# A two-helix minibinder against a bacterial carrier domain-containing protein

A tryptophan, set beside a phenylalanine in a loop, marked the binding site on this target, a bacterial carrier domain-containing protein. The site also took in a second loop and an arginine-rich helix.

Target sequence: MWRLLKSFFYSLKTYPDLSPDLRMRRRVNRMLGDRSRLTPEGWHQKFWQSLNITPQLSSFIYWHLPSYSGLDCGRIHPSDRLQEDLHLSLVCWFDWEQSLQQDFFTQFEIDLGEEINLETLATIKDLMVFLDRQLLSINRT

Starting binder sequence: NSEEEKRKMRIMLEKMKAELKEMRGEVMERFNKTPYSDEEEEKLKAYMNGIDIALYMVEKMLAEL

Predicted structure:
Amino acid sequence: MWRLLKSFFYSLKTYPDLSPDLRMRRRVNRMLGDRSRLTPEGWHQKFWQSLNITPQLSSFIYWHLPSYSGLDCGRIHPSDRLQEDLHLSLVCWFDWEQSLQQDFFTQFEIDLGEEINLETLATIKDLMVFLDRQLLSINRT
Amino acid sequence: NSEEEKRKMRIMLEKMKAELKEMRGEVMERFNKTPYSDEEEEKLKAYMNGIDIALYMVEKMLAEL
Repeated sequence: MWRLLKSFFYSLKTYPDLSPDLRMRRRVNRMLGDRSRLTPEGWHQKFWQSLNITPQLSSFIYWHLPSYSGLDCGRIHPSDRLQEDLHLSLVCWFDWEQSLQQDFFTQFEIDLGEEINLETLATIKDLMVFLDRQLLSINRT
Repeated sequence: NSEEEKRKMRIMLEKMKAELKEMRGEVMERFNKTPYSDEEEEKLKAYMNGIDIALYMVEKMLAEL
């Protein structure tokens, strides 16, 4: 207990602001607001079906990405860059990558592990392709 | 025994983590539904940051088990 209190105090003193940048989130949502909002099925059909992305994956991202980021996934395009267009590092909860890993395991029973490195992914398309590969290649054990 | 104590602690910490995430979602939902001033935004951000720091501490304790 006493060590945990001291650790908490040091975390407050040395830790940067963890909360999402709400002004940036509103800015990104304003940019997205100029676009049509697709249903989950429309979003899959328009952007992911031709790439043979698993429908369950596109549905998973459609419903979970908003909970991590506050962004409207029905307005997001495959070419949107995770950092330069969507600013995910600023607009998401600090633990969003862990939440994605946990939610992915809950739904698909696939452990993405700590080997997932989302920093190397540039666009929504890159993220979708990466996750679809995990679905298709890992779940046989 | 020590192994049973670790299991009980993990269950408690996972429950705390889930509750903190629920609180965070409720705060954001209230924020999104209510118009707010710059002062109100700062208070909500401070409240959210407090919840996020608590989450960080819970996750740190889980990692040490």

All structures and binding effects described here came from computation, not from measurement. Each trial made one or more swaps in the template, the best version of the 65-residue binder up to that point, and was judged against it.

## Around the target's loops

The first trial changed arginine 24 to aspartate, which made for a far worse predicted binder. From the binder's first helix, Arg24 had rested against the target's Trp93 and formed a salt bridge with its Asp95. With aspartate there, the binder could not be placed reliably. The likely reason was that a short, negative side chain gave up the reach to cover the tryptophan and repelled its former partner.

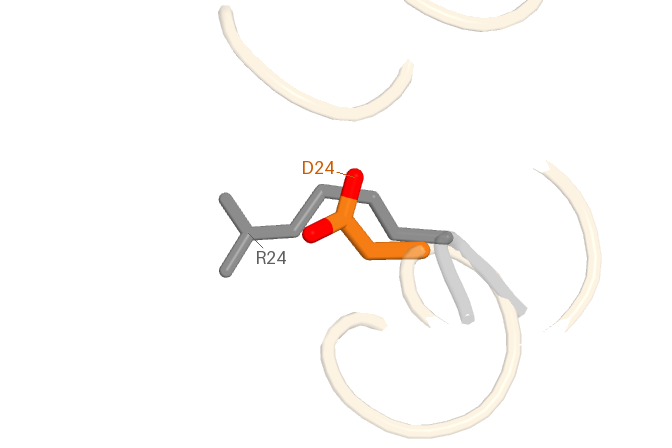
Arginine 24 to aspartate, with the old binder laid onto the new pose; close-ups show the old side chain in gray, the new in orange and any target residues in blue. Throughout, dashed lines are the polar contacts of just the one model drawn; a bond that most other predictions lack is treated as absent in the text.

In the asparagine 49 to leucine variant, the modelled interaction with the target was about preserved. Asn49, on the binder's second helix, had hydrogen-bonded to the backbone of the target's Leu18. A leucine side chain cannot do that, but its own backbone bonded to the target's Ser19. Hydrogen bonds also appeared from binder Lys21 to target Gln102 and from binder Asp52 to target Ser19, perhaps offsetting the loss. The template kept asparagine.

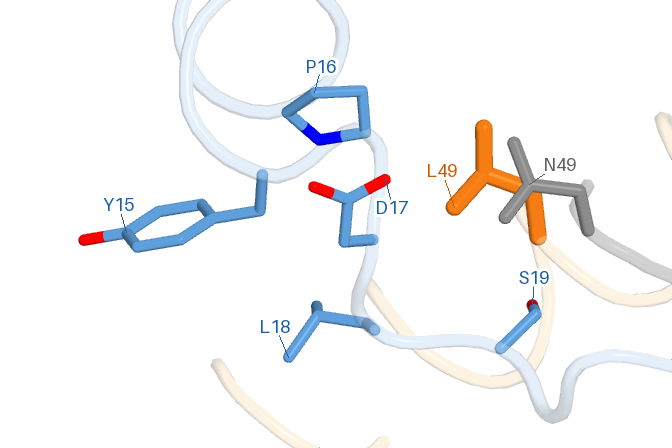
Asparagine 49 to leucine, beside the target's loop from Tyr15 to Ser19.

In simulations of the complex, the lysine 21 to threonine variant was predicted to bind less favorably than the template. The lysine had reached from the first helix to hydrogen-bond with the target's Ser99. Threonine was probably too short to span that gap, although the variant's position was too uncertain to confirm this.

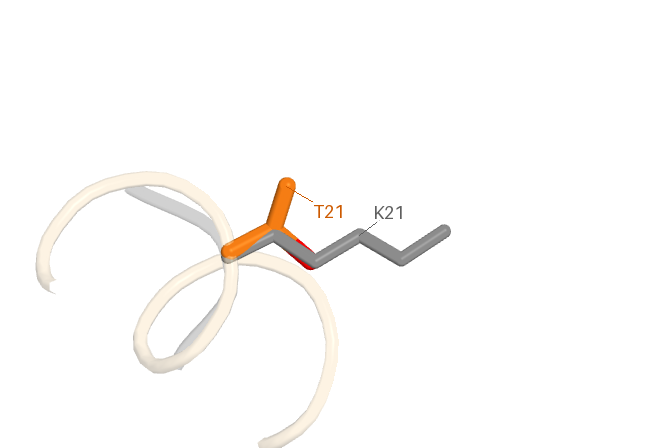
Lysine 21 to threonine, with the old binder superimposed on the new pose.

Swapping leucine 55 to alanine made for a worse binder in the predictions. This second-helix leucine had lain against the target's Phe94, and without it no dependable arrangement of the complex emerged. Alanine's methyl group presumably covered too little of the hydrophobic ring.

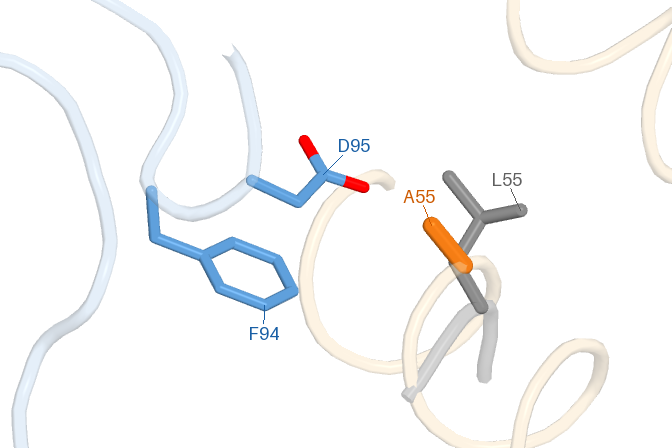
Leucine 55 to alanine, near the target's Phe94 and Asp95.

With arginine 24 to leucine and tyrosine 56 to isoleucine together, the computed interaction was weakened. The swaps removed the arginine that had met the target's Trp93 and Asp95, along with a second-helix ring that had touched its Tyr15 and Phe94. The new contacts could not be read with confidence. Losing the salt bridge would fit the first trial, but this pair did not separate the two effects.

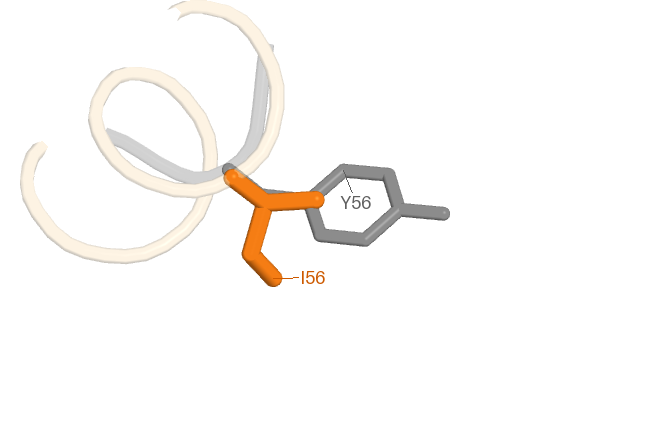
Tyrosine 56 to isoleucine, with the old binder overlaid on the new pose.

A variant combining tyrosine 56 to alanine with glutamate 59 to alanine was predicted to bind about as favorably as the template. Binder Ala56 still touched the target's Phe94 but no longer reached its Tyr15. Further along the second helix, Glu59 had held a negative charge close to the target's Asp95, whereas Ala59 made no lasting contact. Relief from repulsion may have balanced the lost packing, or both swaps may have mattered little. The starting design remained the template.

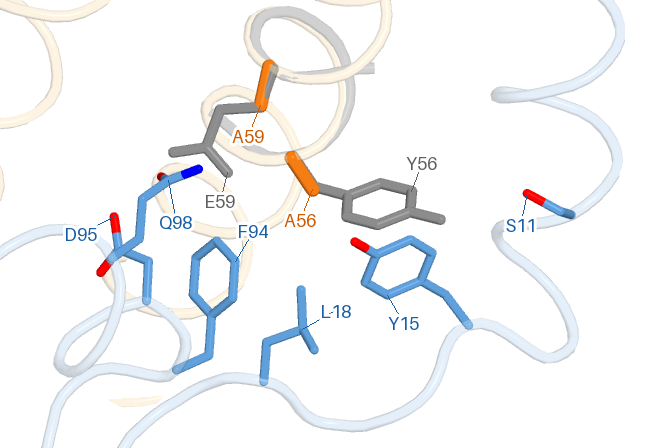
Tyrosine 56 to alanine and glutamate 59 to alanine, with target residues including Tyr15, Phe94 and Asp95.

## The target's arginine-rich helix

Changing phenylalanine 31 to tyrosine made for a far better predicted binder. Either ring, projecting from the first helix, sat against the target's Leu22, but tyrosine's hydroxyl added a hydrogen bond to its Arg26. Meanwhile, the binder's Asp38 and Glu41 lost their salt bridges to the target's Arg23. A ring with a polar tip plausibly suited this spot, where a hydrophobic residue bordered charged ones. The variant became the template.

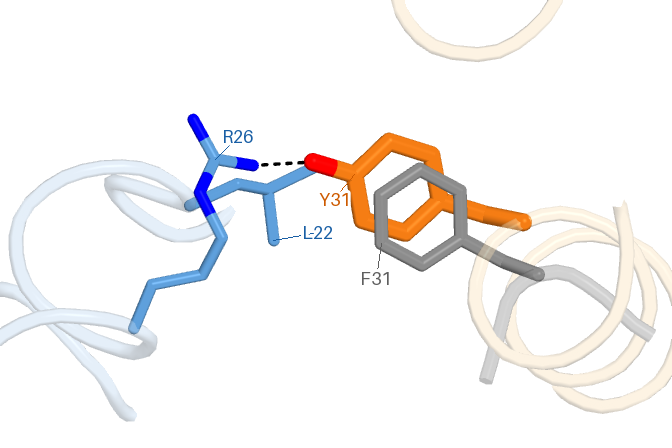
Phenylalanine 31 to tyrosine, with the target's Leu22 and Arg26.

In the glutamate 41 to lysine variant, the modelled interaction was greatly weakened. Glu41, early in the binder's second helix, had formed a salt bridge with the target's Arg26. Reversing the charge left no well-defined complex, probably because lysine both broke that pairing and brought a positive charge toward the target's arginines. Glutamate stayed.

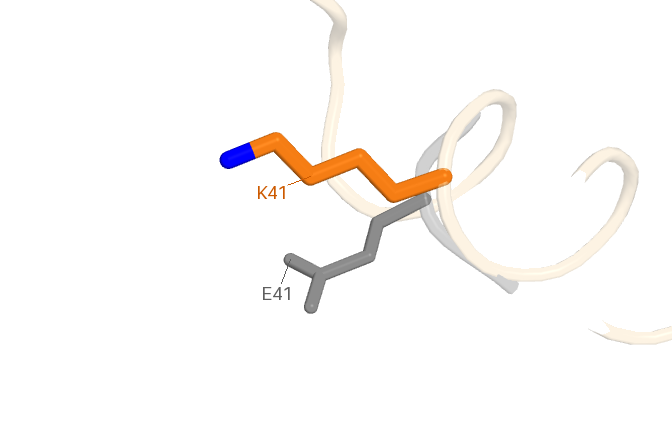
Glutamate 41 to lysine, with the old binder laid onto the new pose.

## Where the target's loop meets its helix

In simulations, the variant carrying valine 27 to alanine and methionine 48 to leucine was predicted to bind more favorably than the template. Binder position 27, on the first helix, had no persistent target contact before or after. On the second helix, Met48 had touched the target's Ser19 and Trp93, and Leu48 kept only the tryptophan. Nearby, binder Leu44 settled against target Leu22, and binder Lys45 gained hydrogen bonds to the target's Ser19 and Pro20 backbone. The helix may have seated better, but neither swap could be credited alone. Both entered the template.

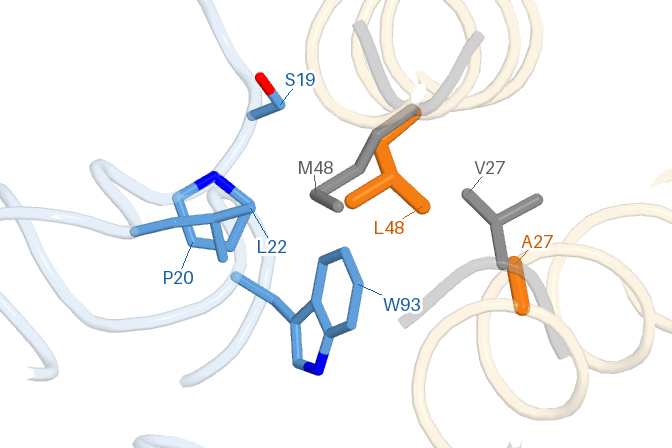
Methionine 48 to leucine and valine 27 to alanine, with the target's Ser19, Pro20, Leu22 and Trp93.

Swapping lysine 45 to glutamine made for a better binder in the calculations. From the second helix, the lysine had hydrogen-bonded with the target's Ser19 and Pro20 backbone. Glutamine kept bonds to both residues, added one to the backbone of target Leu22 and nestled against that leucine. Its neighbors gained contacts too: binder Leu48 met target Leu22, while the binder's Asn49 backbone and Asp52 engaged target Ser19. An amide can both donate and accept hydrogen bonds, which probably suited this exposed backbone. Gln45 was carried forward.

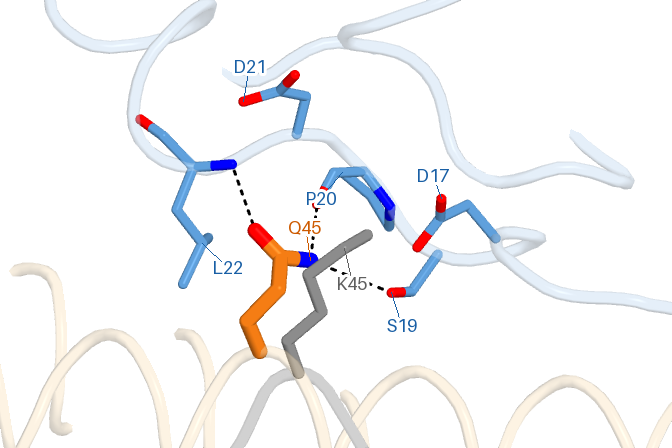
Lysine 45 to glutamine, with target residues including Ser19, Pro20 and Leu22.

In the glutamine 45 to methionine variant, the predicted interaction was much weaker, and the binder found no convincing position. Methionine is about as long as glutamine but lacks the amide that had bonded to the target's Ser19, Pro20 and Leu22. Taken with the lysine result, this suggested that the position depended on well-matched hydrogen bonding more than on length. The template kept glutamine.

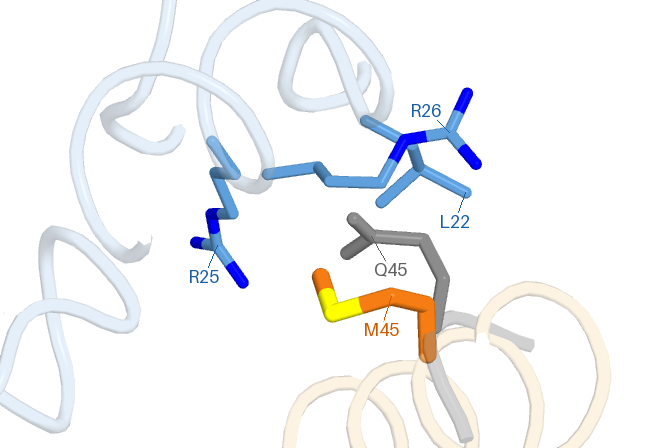
Glutamine 45 to methionine, with the old binder overlaid on the new pose and the target's Leu22, Arg25 and Arg26 drawn.

## The hydrophobic flanks

The isoleucine 53 to tryptophan variant was computed to bind about as favorably as the template. On the binder's second helix, Ile53 had leaned on the target's Leu12 and Tyr15. Tryptophan gave up Leu12, lay against the target's Tyr15, Pro16 and Leu18, and hydrogen-bonded to that proline's backbone. The larger ring apparently traded one adequate fit for another, and it was not adopted.

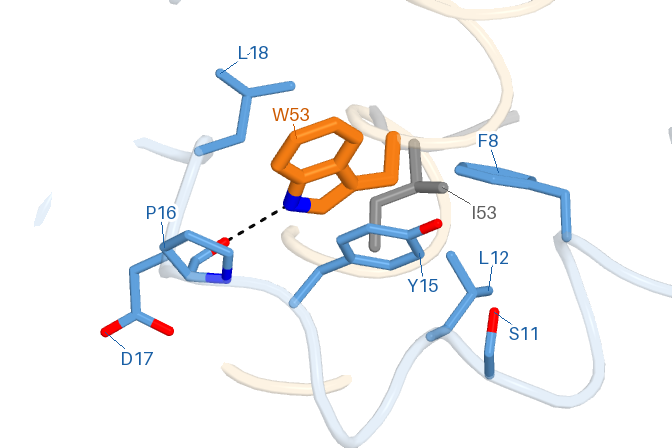
Isoleucine 53 to tryptophan, with target residues including Leu12, Tyr15, Pro16 and Leu18.

Changing methionine 28 to isoleucine left predicted binding essentially unchanged. This first-helix methionine had spanned the target's Leu22 and Trp93, while the shorter, branched isoleucine reached only Trp93. Other binder residues also covered the target's Leu22, which may have made the lost contact dispensable. Methionine stayed.

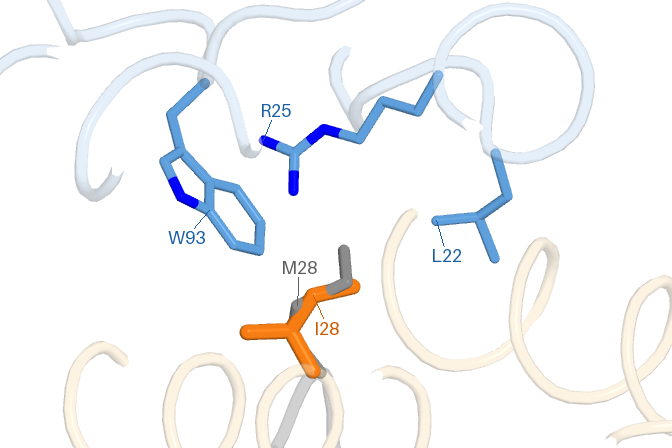
Methionine 28 to isoleucine, with the target's Leu22, Arg25 and Trp93.

In the tyrosine 31 to methionine variant, the modelled interaction was sharply weakened. Both side chains touched the target's Leu22, and the tyrosine's earlier hydrogen bond to target Arg26 was already absent from this template. The only contact lost lay elsewhere, between the binder's Asn49 backbone and the target's Ser19. Tyrosine had thus outranked both phenylalanine and methionine and was retained, but the local contacts did not explain the size of this drop.

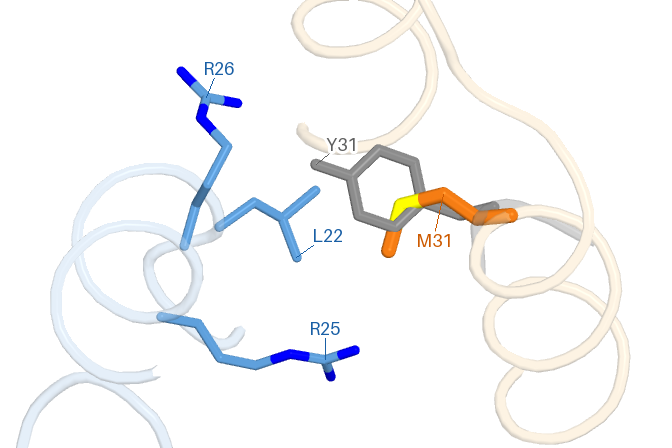
Tyrosine 31 to methionine, with the target's Leu22, Arg25 and Arg26.

In simulations, the tyrosine 56 to phenylalanine variant was predicted to bind about as well as the template. Both rings lay against the target's Tyr15, Leu18 and Phe94, so the hydroxyl seemed to add little here, in contrast to binder position 31. The template did not change.

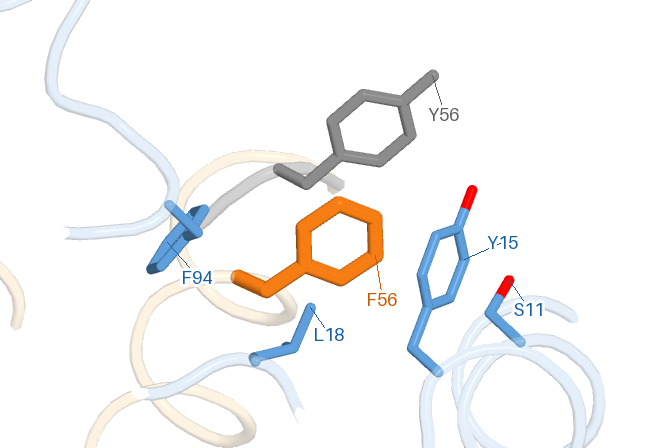
Tyrosine 56 to phenylalanine, with the target's Ser11, Tyr15, Leu18 and Phe94.

## The middle of the binder's second helix

Made on the current template, the asparagine 49 to leucine swap gave a far worse predicted binder. By now the binder's Asn49 hydrogen-bonded to the target backbone at Pro16, Leu18 and Ser19, touched its Asp17, and bonded to Ser19 through its own backbone as well. The leucine variant had no trustworthy placement and was set aside. The same swap had been tolerated in the starting design, probably because the amide had much less to lose there. A swap's effect could therefore depend on the design that carried it.

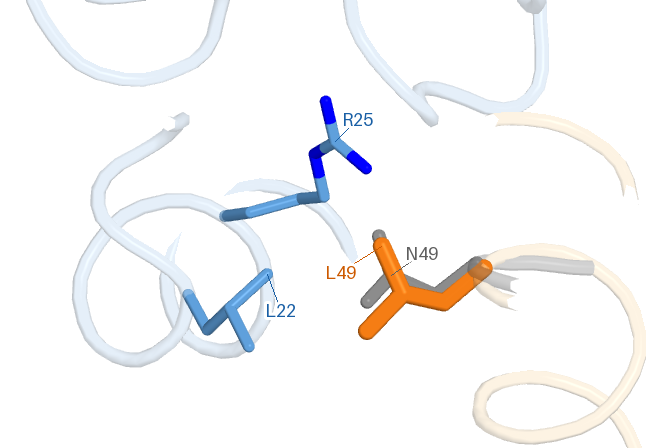
Asparagine 49 to leucine, with the old binder superimposed on the new pose and the target's Leu22 and Arg25 drawn.

In the aspartate 52 to methionine variant, the computed interaction was greatly weakened. Both side chains sat among the target's Leu18, Ser19, Trp93 and Phe94, but contacts changed elsewhere. The binder's Lys21 and Arg24 lost their salt bridges to target Asp95, and its Gln45 lost the bond to target Ser19. Binder Tyr31 gained contact with the target's Arg25 and bonds to the backbone of its Leu22 and Arg26. The longer methionine may have shifted the whole binder, at a cost those gains did not repay. Aspartate stayed.

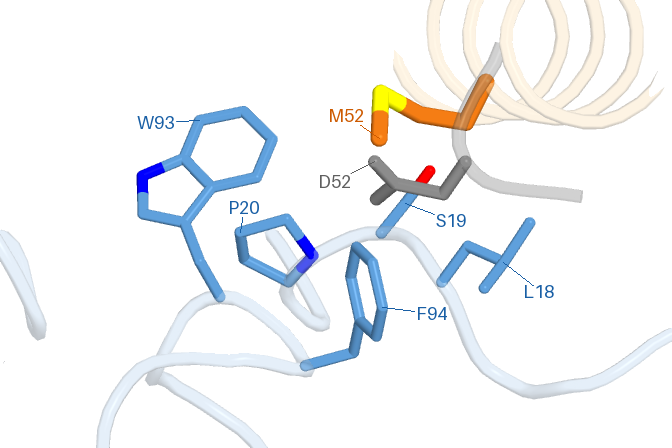
Aspartate 52 to methionine, with the target's Leu18, Ser19, Pro20, Trp93 and Phe94.

## The whole interface

The best-ranked design carried valine 27 to alanine, phenylalanine 31 to tyrosine, lysine 45 to glutamine and methionine 48 to leucine. It was predicted to bind far better than the start, with a confidently modelled interface.

Final binder sequence: NSEEEKRKMRIMLEKMKAELKEMRGEAMERYNKTPYSDEEEEKLQAYLNGIDIALYMVEKMLAEL

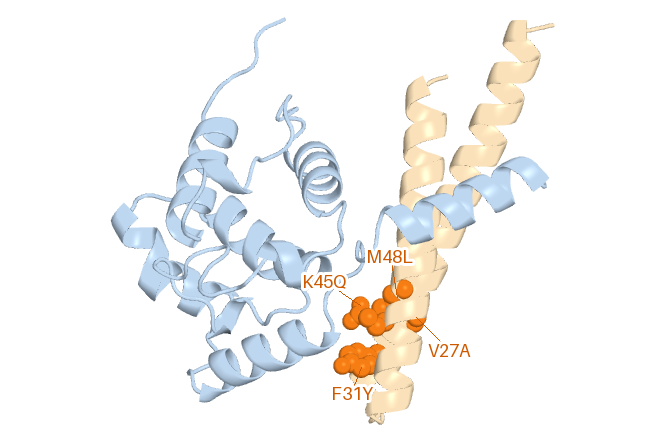
The final complex, with the target in pale blue, the binder in pale orange and the side chains that differ from the start as orange spheres.

The predictions favored a binder that met the target's stretch from Pro16 to Leu22 with amides, glutamine at 45 and asparagine at 49, and kept a compact aspartate at 52. They favored tyrosine at binder position 31, beside the target's Leu22, and hydrophobic cover for its Trp93 and Phe94, supplied in part by leucines at 48 and 55. The preferred charges complemented the target's, with binder Lys21 and Arg24 facing its Asp95, and binder Glu41 facing its Arg23 and Arg26.

Binder positions 28, 53 and 56 each accepted another hydrophobic side chain with little predicted change. The calculations argued against reversing the charge at 24 or 41, shortening the side chain at 21 or 55, and putting nonpolar chains at 31, 45, 49 or 52 once the hydrogen bonds along the target's loop were in place.